# Design review: a minibinder for an Achromobacter SPOR domain-containing protein

The target is a SPOR domain-containing protein from Achromobacter.

Target sequence: ALALLEGRNAPASAPKPDTPKPAASKGNFVLQIAAYTTSEDAQSRRGKLHQAGVTNAFVEQATINGKQQYRLRVGPFPSREAAQAAQARLRTLGYDNGFIAVQ

Starting binder: SEAQERVNVLDAGDELVDLLRRAIRRRDKVGIRFELGYVRNVMRRMRLRAEGDAEIQKYLAILTYLEREAERVLRQ

Folding the sequences together gives this model.
Amino acid sequence: ALALLEGRNAPASAPKPDTPKPAASKGNFVLQIAAYTTSEDAQSRRGKLHQAGVTNAFVEQATINGKQQYRLRVGPFPSREAAQAAQARLRTLGYDNGFIAVQ
Amino acid sequence: SEAQERVNVLDAGDELVDLLRRAIRRRDKVGIRFELGYVRNVMRRMRLRAEGDAEIQKYLAILTYLEREAERVLRQ
């Protein structure tokens, strides 16, 4: 039964899921949403953000005190003001405790 | 969950230490004011969880020191 909609669900619209931030640097401000101890959890949350229209969400690896972390981030943004506007929108979606970082 | 919150505050604290240090070093008052709001929010969340947690206590101490230094720069 699922196959009936095969033509609408083409994977060509899938975002690039990998580590790198957008290749074309348009700014150096990013909004950090959360950190996870597994890539799977971070990528799952990224997917939910993409479904909600936040298509510039990405996962970035970090090592904190010798432990691997997976940061869920949104951006880049060209200014603090642009990042703040995005943060305000994300708060209406329930993401209240993020912060804006400069890369 | 509380375990997830611990991961979040430690990661945020680690990066905010770096961000605030850089802003202080550059005497970037705009950047300092911008980051202090997040620093204070993270410090509040760390205080709720600091008892019995040496790692949180470490970051809270560093952030407390940096908050004072940031305020000193803002007064200059």
């Amino acid at each position: 039964a699922l196959a009936l909609l095969e033509g609408r669900n083409a994977p060509a619209s899938a975002p690039k899921p990998d580590t790198p931030k957008p290749a074309a640097s348009k700014g150096n401000f990013v909004l950090q949403i959360a950190a996870y101890t597994t890539s799977e959890d971070a990528q799952s949350r990224r997917g939910k953000l993409h479904q909600a229209g936040v298509t510039n969400a990405f996962v970035e690896q970090a090592t904190i005190n010798g432990k691997q972390q997976y940061r869920l981030r949104v951006g880049p943004f060209p200014s603090r003001e642009a990042a703040q506007a995005a943060q305000a929108r994300l708060r209406t979606l329930g993401y209240d405790n993020g912060f804006i970082a400069v890369q | 969950s509380e375990a997830q919150e611990r991961v979040n505050v430690l990661d945020a604290g680690d990066e905010l230490v770096d961000l605030l240090r850089r802003a202080i070093r550059r005497r970037d008052k705009v950047g300092i004011r911008f980051e202090l709001g997040y620093v204070r929010n993270v410090m509040r969340r760390m205080r709720l969880r600091a008892e019995g947690d040496a790692e949180i206590q470490k970051y809270l101490a560093i952030l407390t020191y940096l908050e004072r230094e940031a305020e000193r720069v803002l007064r200059q």

All structures and binding outcomes here are computed rather than measured.

## Step 1: Binder positions 26 and 35

Under arginine 26 to glutamate and glutamate 35 to threonine, predicted affinity for the target goes up sharply from the starting design. Position 26, in helix 1, has no stable target contact in either form. In helix 2, Glu35 only grazes target Ile100 and Val102, and Thr35 has no lasting partner. Binder Asn41 gains a hydrogen bond to target Asn97, but the contacts do not readily explain so large a gain, and neither change can be credited alone. Both carry forward as the current lead.

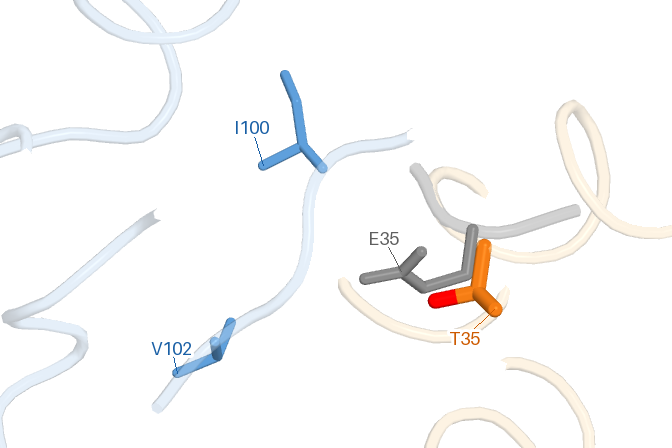
Glutamate 35 to threonine beside target Ile100 and Val102, with the old side chain gray, the new one orange and target residues blue. The close-ups each come from a single predicted structure, whose polar contacts are dashed; a bond that most other predictions lack is treated as absent in the text.

## Step 2: Binder positions 7 and 22

Against the target, valine 7 to isoleucine with arginine 22 to leucine makes for a worse predicted binder than the current lead. Both sit in helix 1. Ile7 rests against target Ala35 and Thr37 just as valine does, while Leu22 loses the arginine's faint contact with target Val102. These small differences leave the decline unexplained. Neither change is kept.

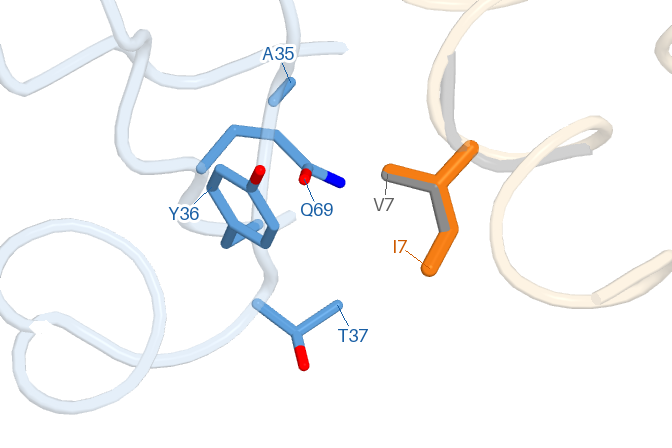
Valine 7 to isoleucine, with target Ala35, Tyr36, Thr37 and Gln69.

## Step 3: Binder positions 11 and 19

I'd call aspartate 11 to glutamate with leucine 19 to phenylalanine a heavy loser for predicted binding. In the current lead, Asp11 hydrogen-bonds to target Gln32, lies against Ala35 and forms a salt bridge with Arg71. Further along helix 1, Leu19 meets target Ala101. The variant cannot be placed reliably on the target. Both replacements are larger, so crowding is plausible at either site. The pair is dropped.

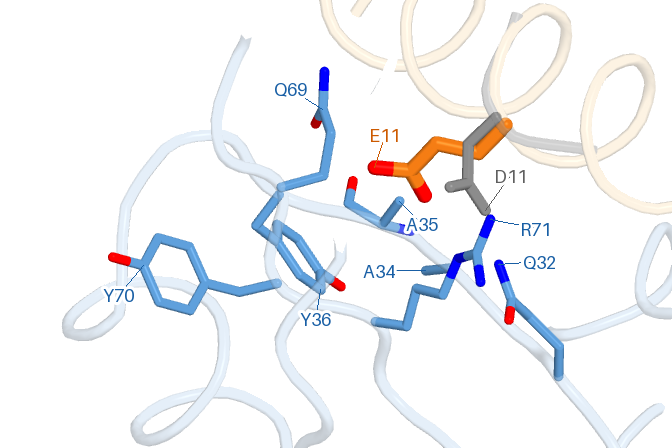
Aspartate 11 to glutamate, overlaid on the earlier design's pose, near target Gln32, Ala35, Gln69 and Arg71.

## Step 4: Binder position 11

The aspartate 11 to serine form of the binder is predicted to grip the target much more tightly. Ser11 gives up the salt bridge to target Arg71, keeps the hydrogen bond to Gln32 and adds one to Gln69. Binder Val7 now also reaches target Tyr36, and binder Glu15 reaches target Ala101, although the bond from binder Asn41 to target Asn97 disappears. A small, neutral hydroxyl side chain probably suits the glutamine amides and lets helix 1 settle more snugly. Ser11 joins Glu26 and Thr35 in the current lead.

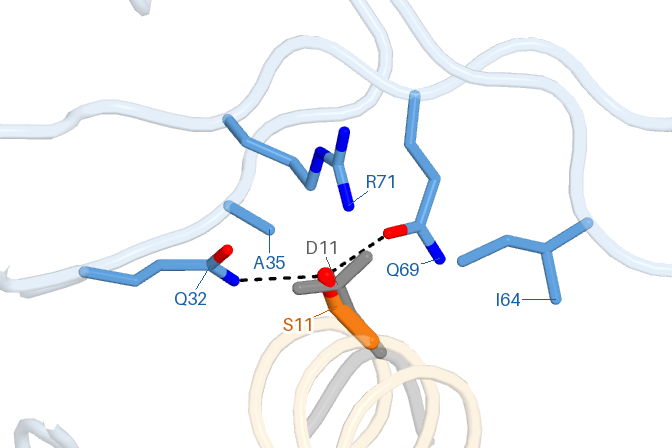
Aspartate 11 to serine, with target Gln32, Gln69 and Arg71.

## Step 5: Binder positions 7 and 45

The predicted affinity class for valine 7 to tryptophan with arginine 45 to tyrosine is severely compromised. Val7 nestles against target Ala35, Tyr36 and Thr37, whereas the much larger indole lies against Thr37, Lys67 and Gln69. In helix 2, Tyr45 loses the arginine's contact with target Asn97. Either disruption could account for the result, and the current lead stands.

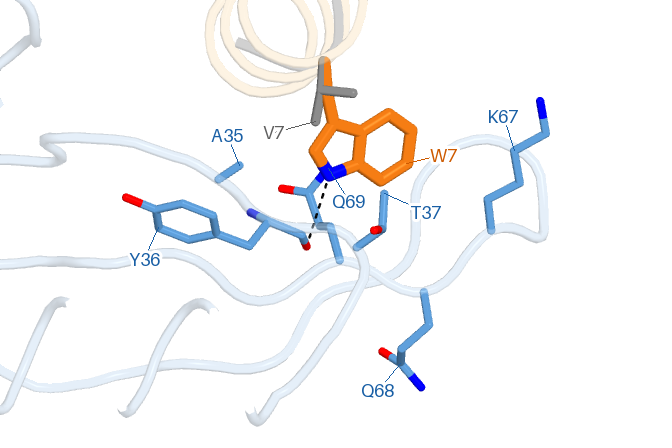
Valine 7 to tryptophan, with the old binder overlaid on the new pose, near target Tyr36, Thr37, Lys67 and Gln69.

## Step 6: Binder position 55

My guess from the modelling is that glutamate 55 to aspartate leaves binding essentially unchanged. This helix 3 residue hydrogen-bonds to Asn65, in a target loop, at either length, and binder Tyr59 adds packing against the same asparagine. The shorter carboxylate appears to reach well enough without offering an advantage. The current lead keeps Glu55.

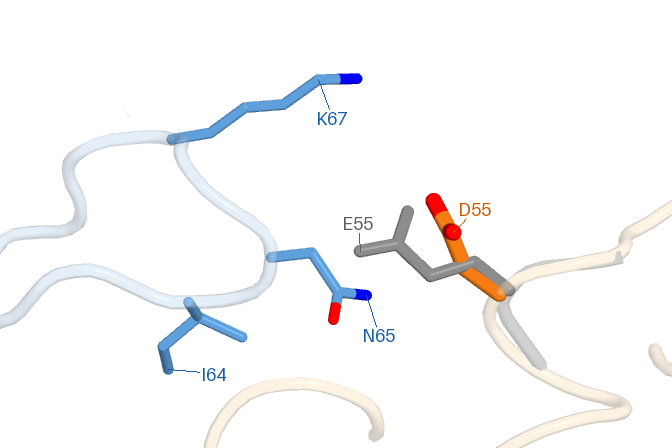
Glutamate 55 to aspartate, with target Ile64, Asn65 and Lys67.

## Step 7: Binder position 70

Under alanine 70 to glycine, predicted affinity for the target holds steady. Neither residue makes a persistent target contact from this part of helix 3. Glycine generally destabilizes helices, but any such cost does not show in this outcome. Ala70 stays.

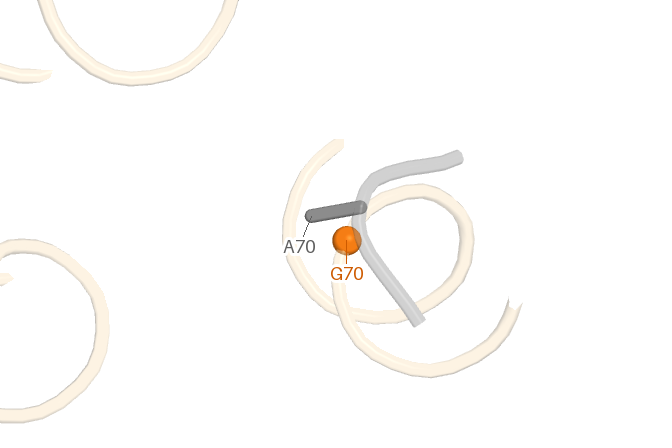
Alanine 70 to glycine, with no target residue near enough to draw.

## Step 8: Binder position 12

Against the target, alanine 12 to leucine makes for a far worse predicted binder. The methyl group of Ala12, in helix 1, sits against target Phe99, and with leucine no dependable bound arrangement emerges. Leucine often pairs well with aromatic rings, so the likely problem is space: the helix may lie too close to Phe99 to admit it. The change is discarded.

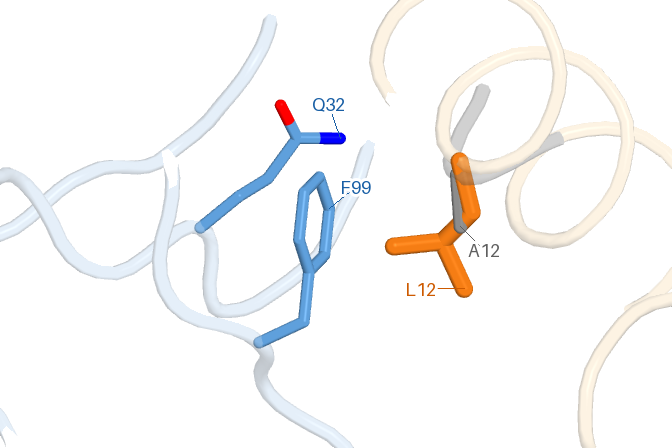
Alanine 12 to leucine, with target Gln32 and Phe99.

## Step 9: Binder positions 16 and 59

I'd call leucine 16 to arginine with tyrosine 59 to leucine a loser for predicted binding, by a wide margin. In the current lead, Leu16 in helix 1 leans on target Phe99, and Tyr59 in helix 3 hydrogen-bonds to target Asn65. The variant's placement is too uncertain to read contacts from. Arginine brings charge to a nonpolar contact and leucine lacks the tyrosine hydroxyl, so either could be responsible. Neither carries forward.

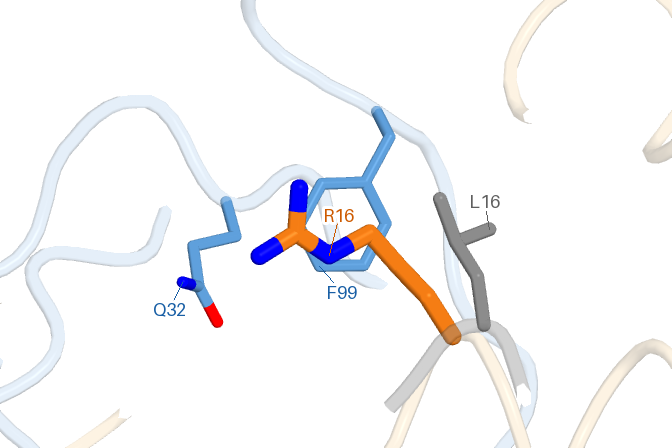
Leucine 16 to arginine, overlaid on the earlier design's pose, near target Gln32 and Phe99.

## Step 10: Binder positions 8 and 31

With asparagine 8 to isoleucine and glycine 31 to glutamate, the binder is predicted to grip the target far less tightly. Ile8, in helix 1, still touches target Ala34 but cannot reproduce the asparagine's hydrogen bond to the Ala35 backbone. In helix 2, Glu31 turns a marginal contact with target Arg80 into a salt bridge. Binder Ser11 also gains a backbone hydrogen bond with target Arg71. Losing the Asn8 bond may outweigh these additions, though the changes are not tested separately. Both are set aside.

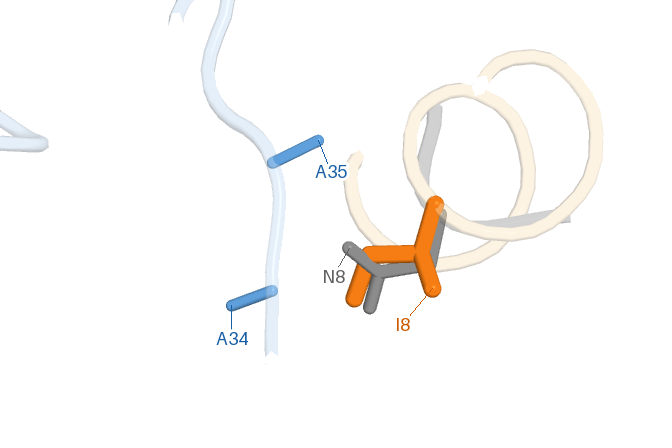
Asparagine 8 to isoleucine, with target Ala34 and Ala35.

## Step 11: Binder positions 15 and 34

For glutamate 15 to aspartate with phenylalanine 34 to tryptophan, the predicted affinity class is unaltered. In helix 1, Asp15 retains the salt bridge to target Arg73 and the contact with Phe99, but merely touches Arg71 and no longer reaches Ala101. In helix 2, Trp34 keeps the phenylalanine's contacts with target Arg80, Gln84 and Ile100, and adds Pro11. Binder Ser11, Leu19 and Tyr59 pick up interactions with target Arg71, Val102 and Asn65, respectively. These additions bring no clear net benefit, so the current lead remains.

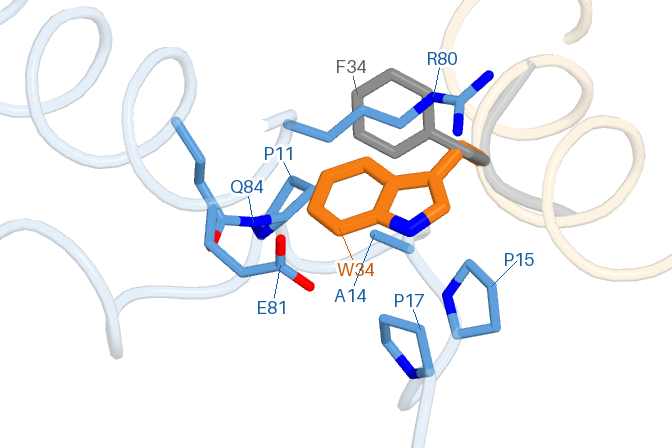
Phenylalanine 34 to tryptophan, with the old binder overlaid on the new pose, near target Pro11, Arg80 and Gln84.

## Step 12: Binder positions 12 and 45

My guess from the prediction is that alanine 12 to valine with arginine 45 to lysine greatly weakens binding. Val12 still meets target Phe99, and Lys45 hydrogen-bonds to target Asn97 where arginine rests against it, so the contacts show no obvious cause. Given step 8, extra bulk at position 12 is a reasonable suspect, but the lysine cannot be cleared. Neither change is adopted.

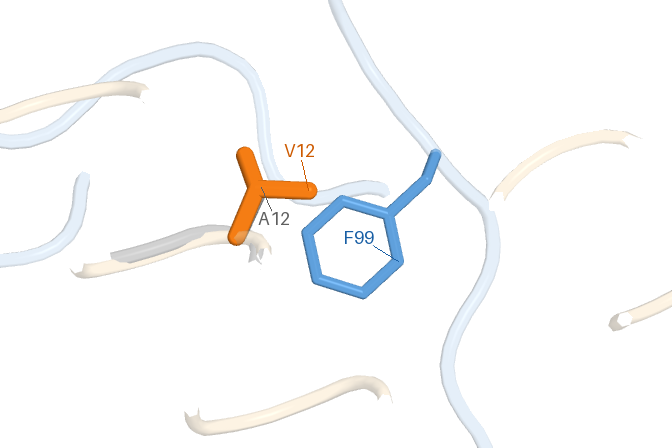
Alanine 12 to valine, beside target Phe99.

## Step 13: Binder position 55

Under glutamate 55 to isoleucine, computed affinity for the target stays about level. Isoleucine replaces the hydrogen bond to target Asn65 with simple packing against it. Together with step 6, this suggests a permissive position, perhaps because binder Lys58 and Tyr59 also hydrogen-bond to that asparagine in the current lead. Glu55 is retained.

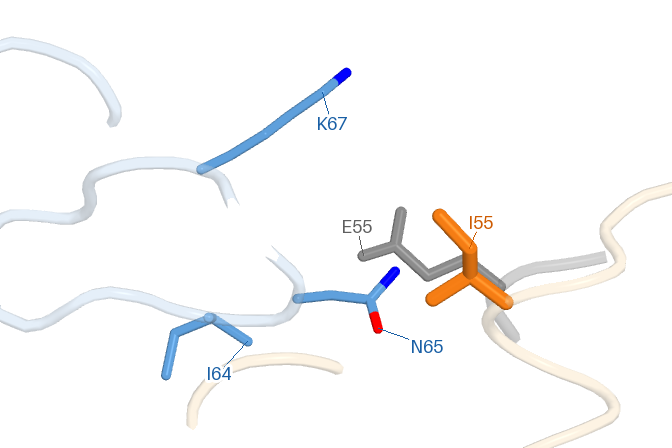
Glutamate 55 to isoleucine, with target Ile64, Asn65 and Lys67.

## Step 14: Binder position 15

Against the target, glutamate 15 to leucine makes for a much worse binder in the model. Leu15 stays against target Phe99 but loses the salt bridges to Arg71 and Arg73 and the contact with Ala101. New backbone hydrogen bonds, linking binder Ser11 to target Arg71 and binder Tyr38 to target Ile100, do not compensate. The target's arginines most likely need an acidic partner here. The current lead keeps Glu15.

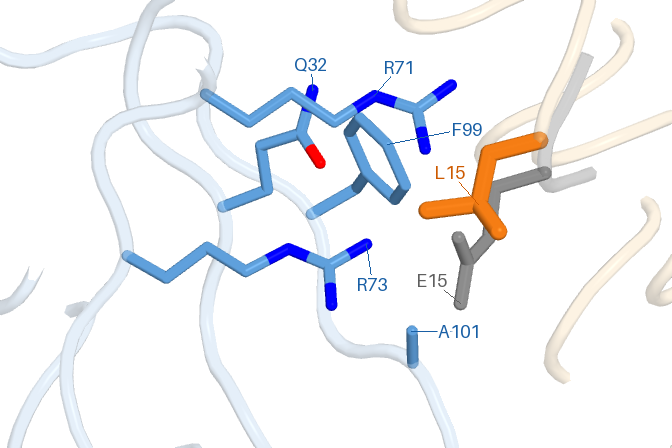
Glutamate 15 to leucine, with target Arg71, Arg73, Phe99 and Ala101.

## Step 15: Binder position 11

I'd call serine 11 to leucine a major loser for predicted binding. Leucine has no hydroxyl to bond with target Gln32 and Gln69, and the variant yields no trustworthy complex. Serine outperforms aspartate, and the variant containing glutamate also fares poorly, so this site appears to favor a side chain that is both small and polar. Ser11 stays.

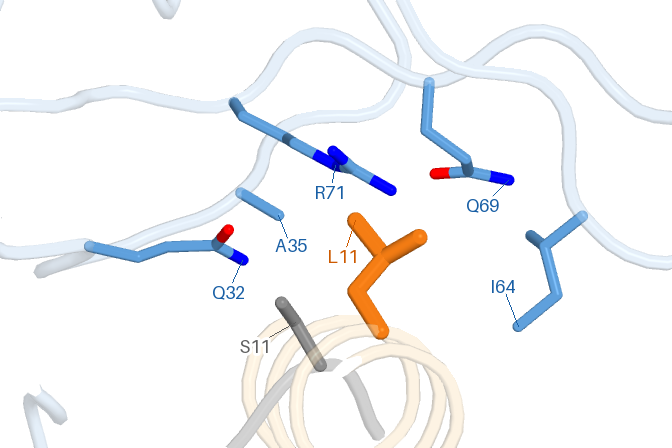
Serine 11 to leucine, with target Gln32, Gln69 and Arg71.

## Step 16: Binder position 15

The glutamate 15 to aspartate form of the binder is expected to grip the target about as tightly as the current lead. Asp15 keeps its salt bridge to target Arg73 and its contact with Phe99, while letting go of Arg71 and Ala101. Binder Leu19 and Tyr59 gain packing against target Val102 and Asn65, respectively. Set beside step 14, this suggests that charge matters more than length. It also implies that Trp34 in step 11 is roughly neutral. The change is not taken up.

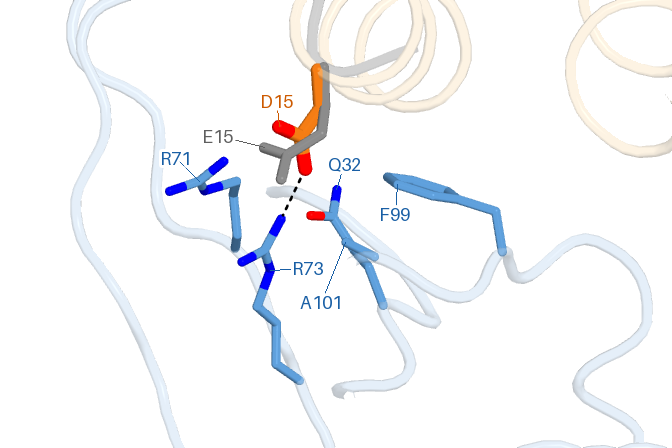
Glutamate 15 to aspartate, with target Arg71, Arg73, Phe99 and Ala101.

## The resulting design

The best design overall is the one from step 4, which carries arginine 26 to glutamate, glutamate 35 to threonine and aspartate 11 to serine. It is predicted to bind far better than the start, and its interface is modelled with confidence.

Final binder: SEAQERVNVLSAGDELVDLLRRAIRERDKVGIRFTLGYVRNVMRRMRLRAEGDAEIQKYLAILTYLEREAERVLRQ

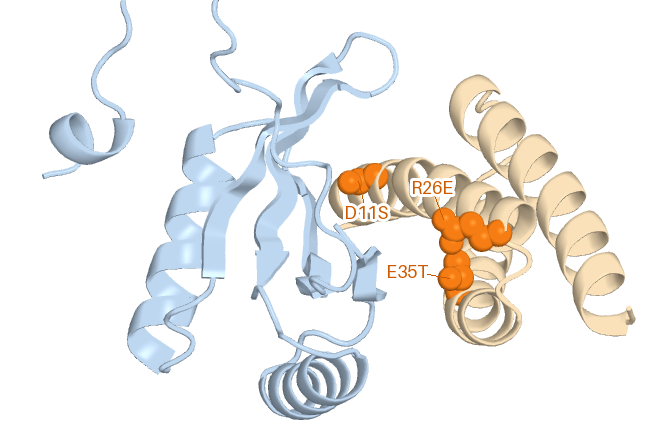
The whole final complex, with the target pale blue, the binder pale orange and side chains that differ from the start as orange spheres.

## What this target wants

The predictions favor a close fit of binder helix 1 against the target's strands. Single changes give the firmest guidance: a small polar residue at position 11 for target Gln32 and Gln69, alanine at 12 against target Phe99, and glutamate or aspartate at 15 for target Arg73.

Binder Val7, Asn8, Leu16, Leu19, Arg45 and Tyr59 are sensible to preserve, although their replacements are only tested in pairs. In helix 2, aromatic Phe34 and Tyr38 cover target Ile100 and the helix bearing Arg80, Gln84 and Gln87. Tryptophan appears acceptable at 34, while Tyr38 is never varied. Binder Glu26 and Thr35 are best kept together, since their separate effects are unknown. Positions 55 and 70 tolerate the substitutions tried.

The predictions argue against bulk at binder positions 11 and 12, and against trading the acid at 15 for a hydrophobic residue. They also discourage judging a design by salt bridges alone: at position 11, they favor a small, neutral hydrogen-bonding side chain even at the cost of an ion pair.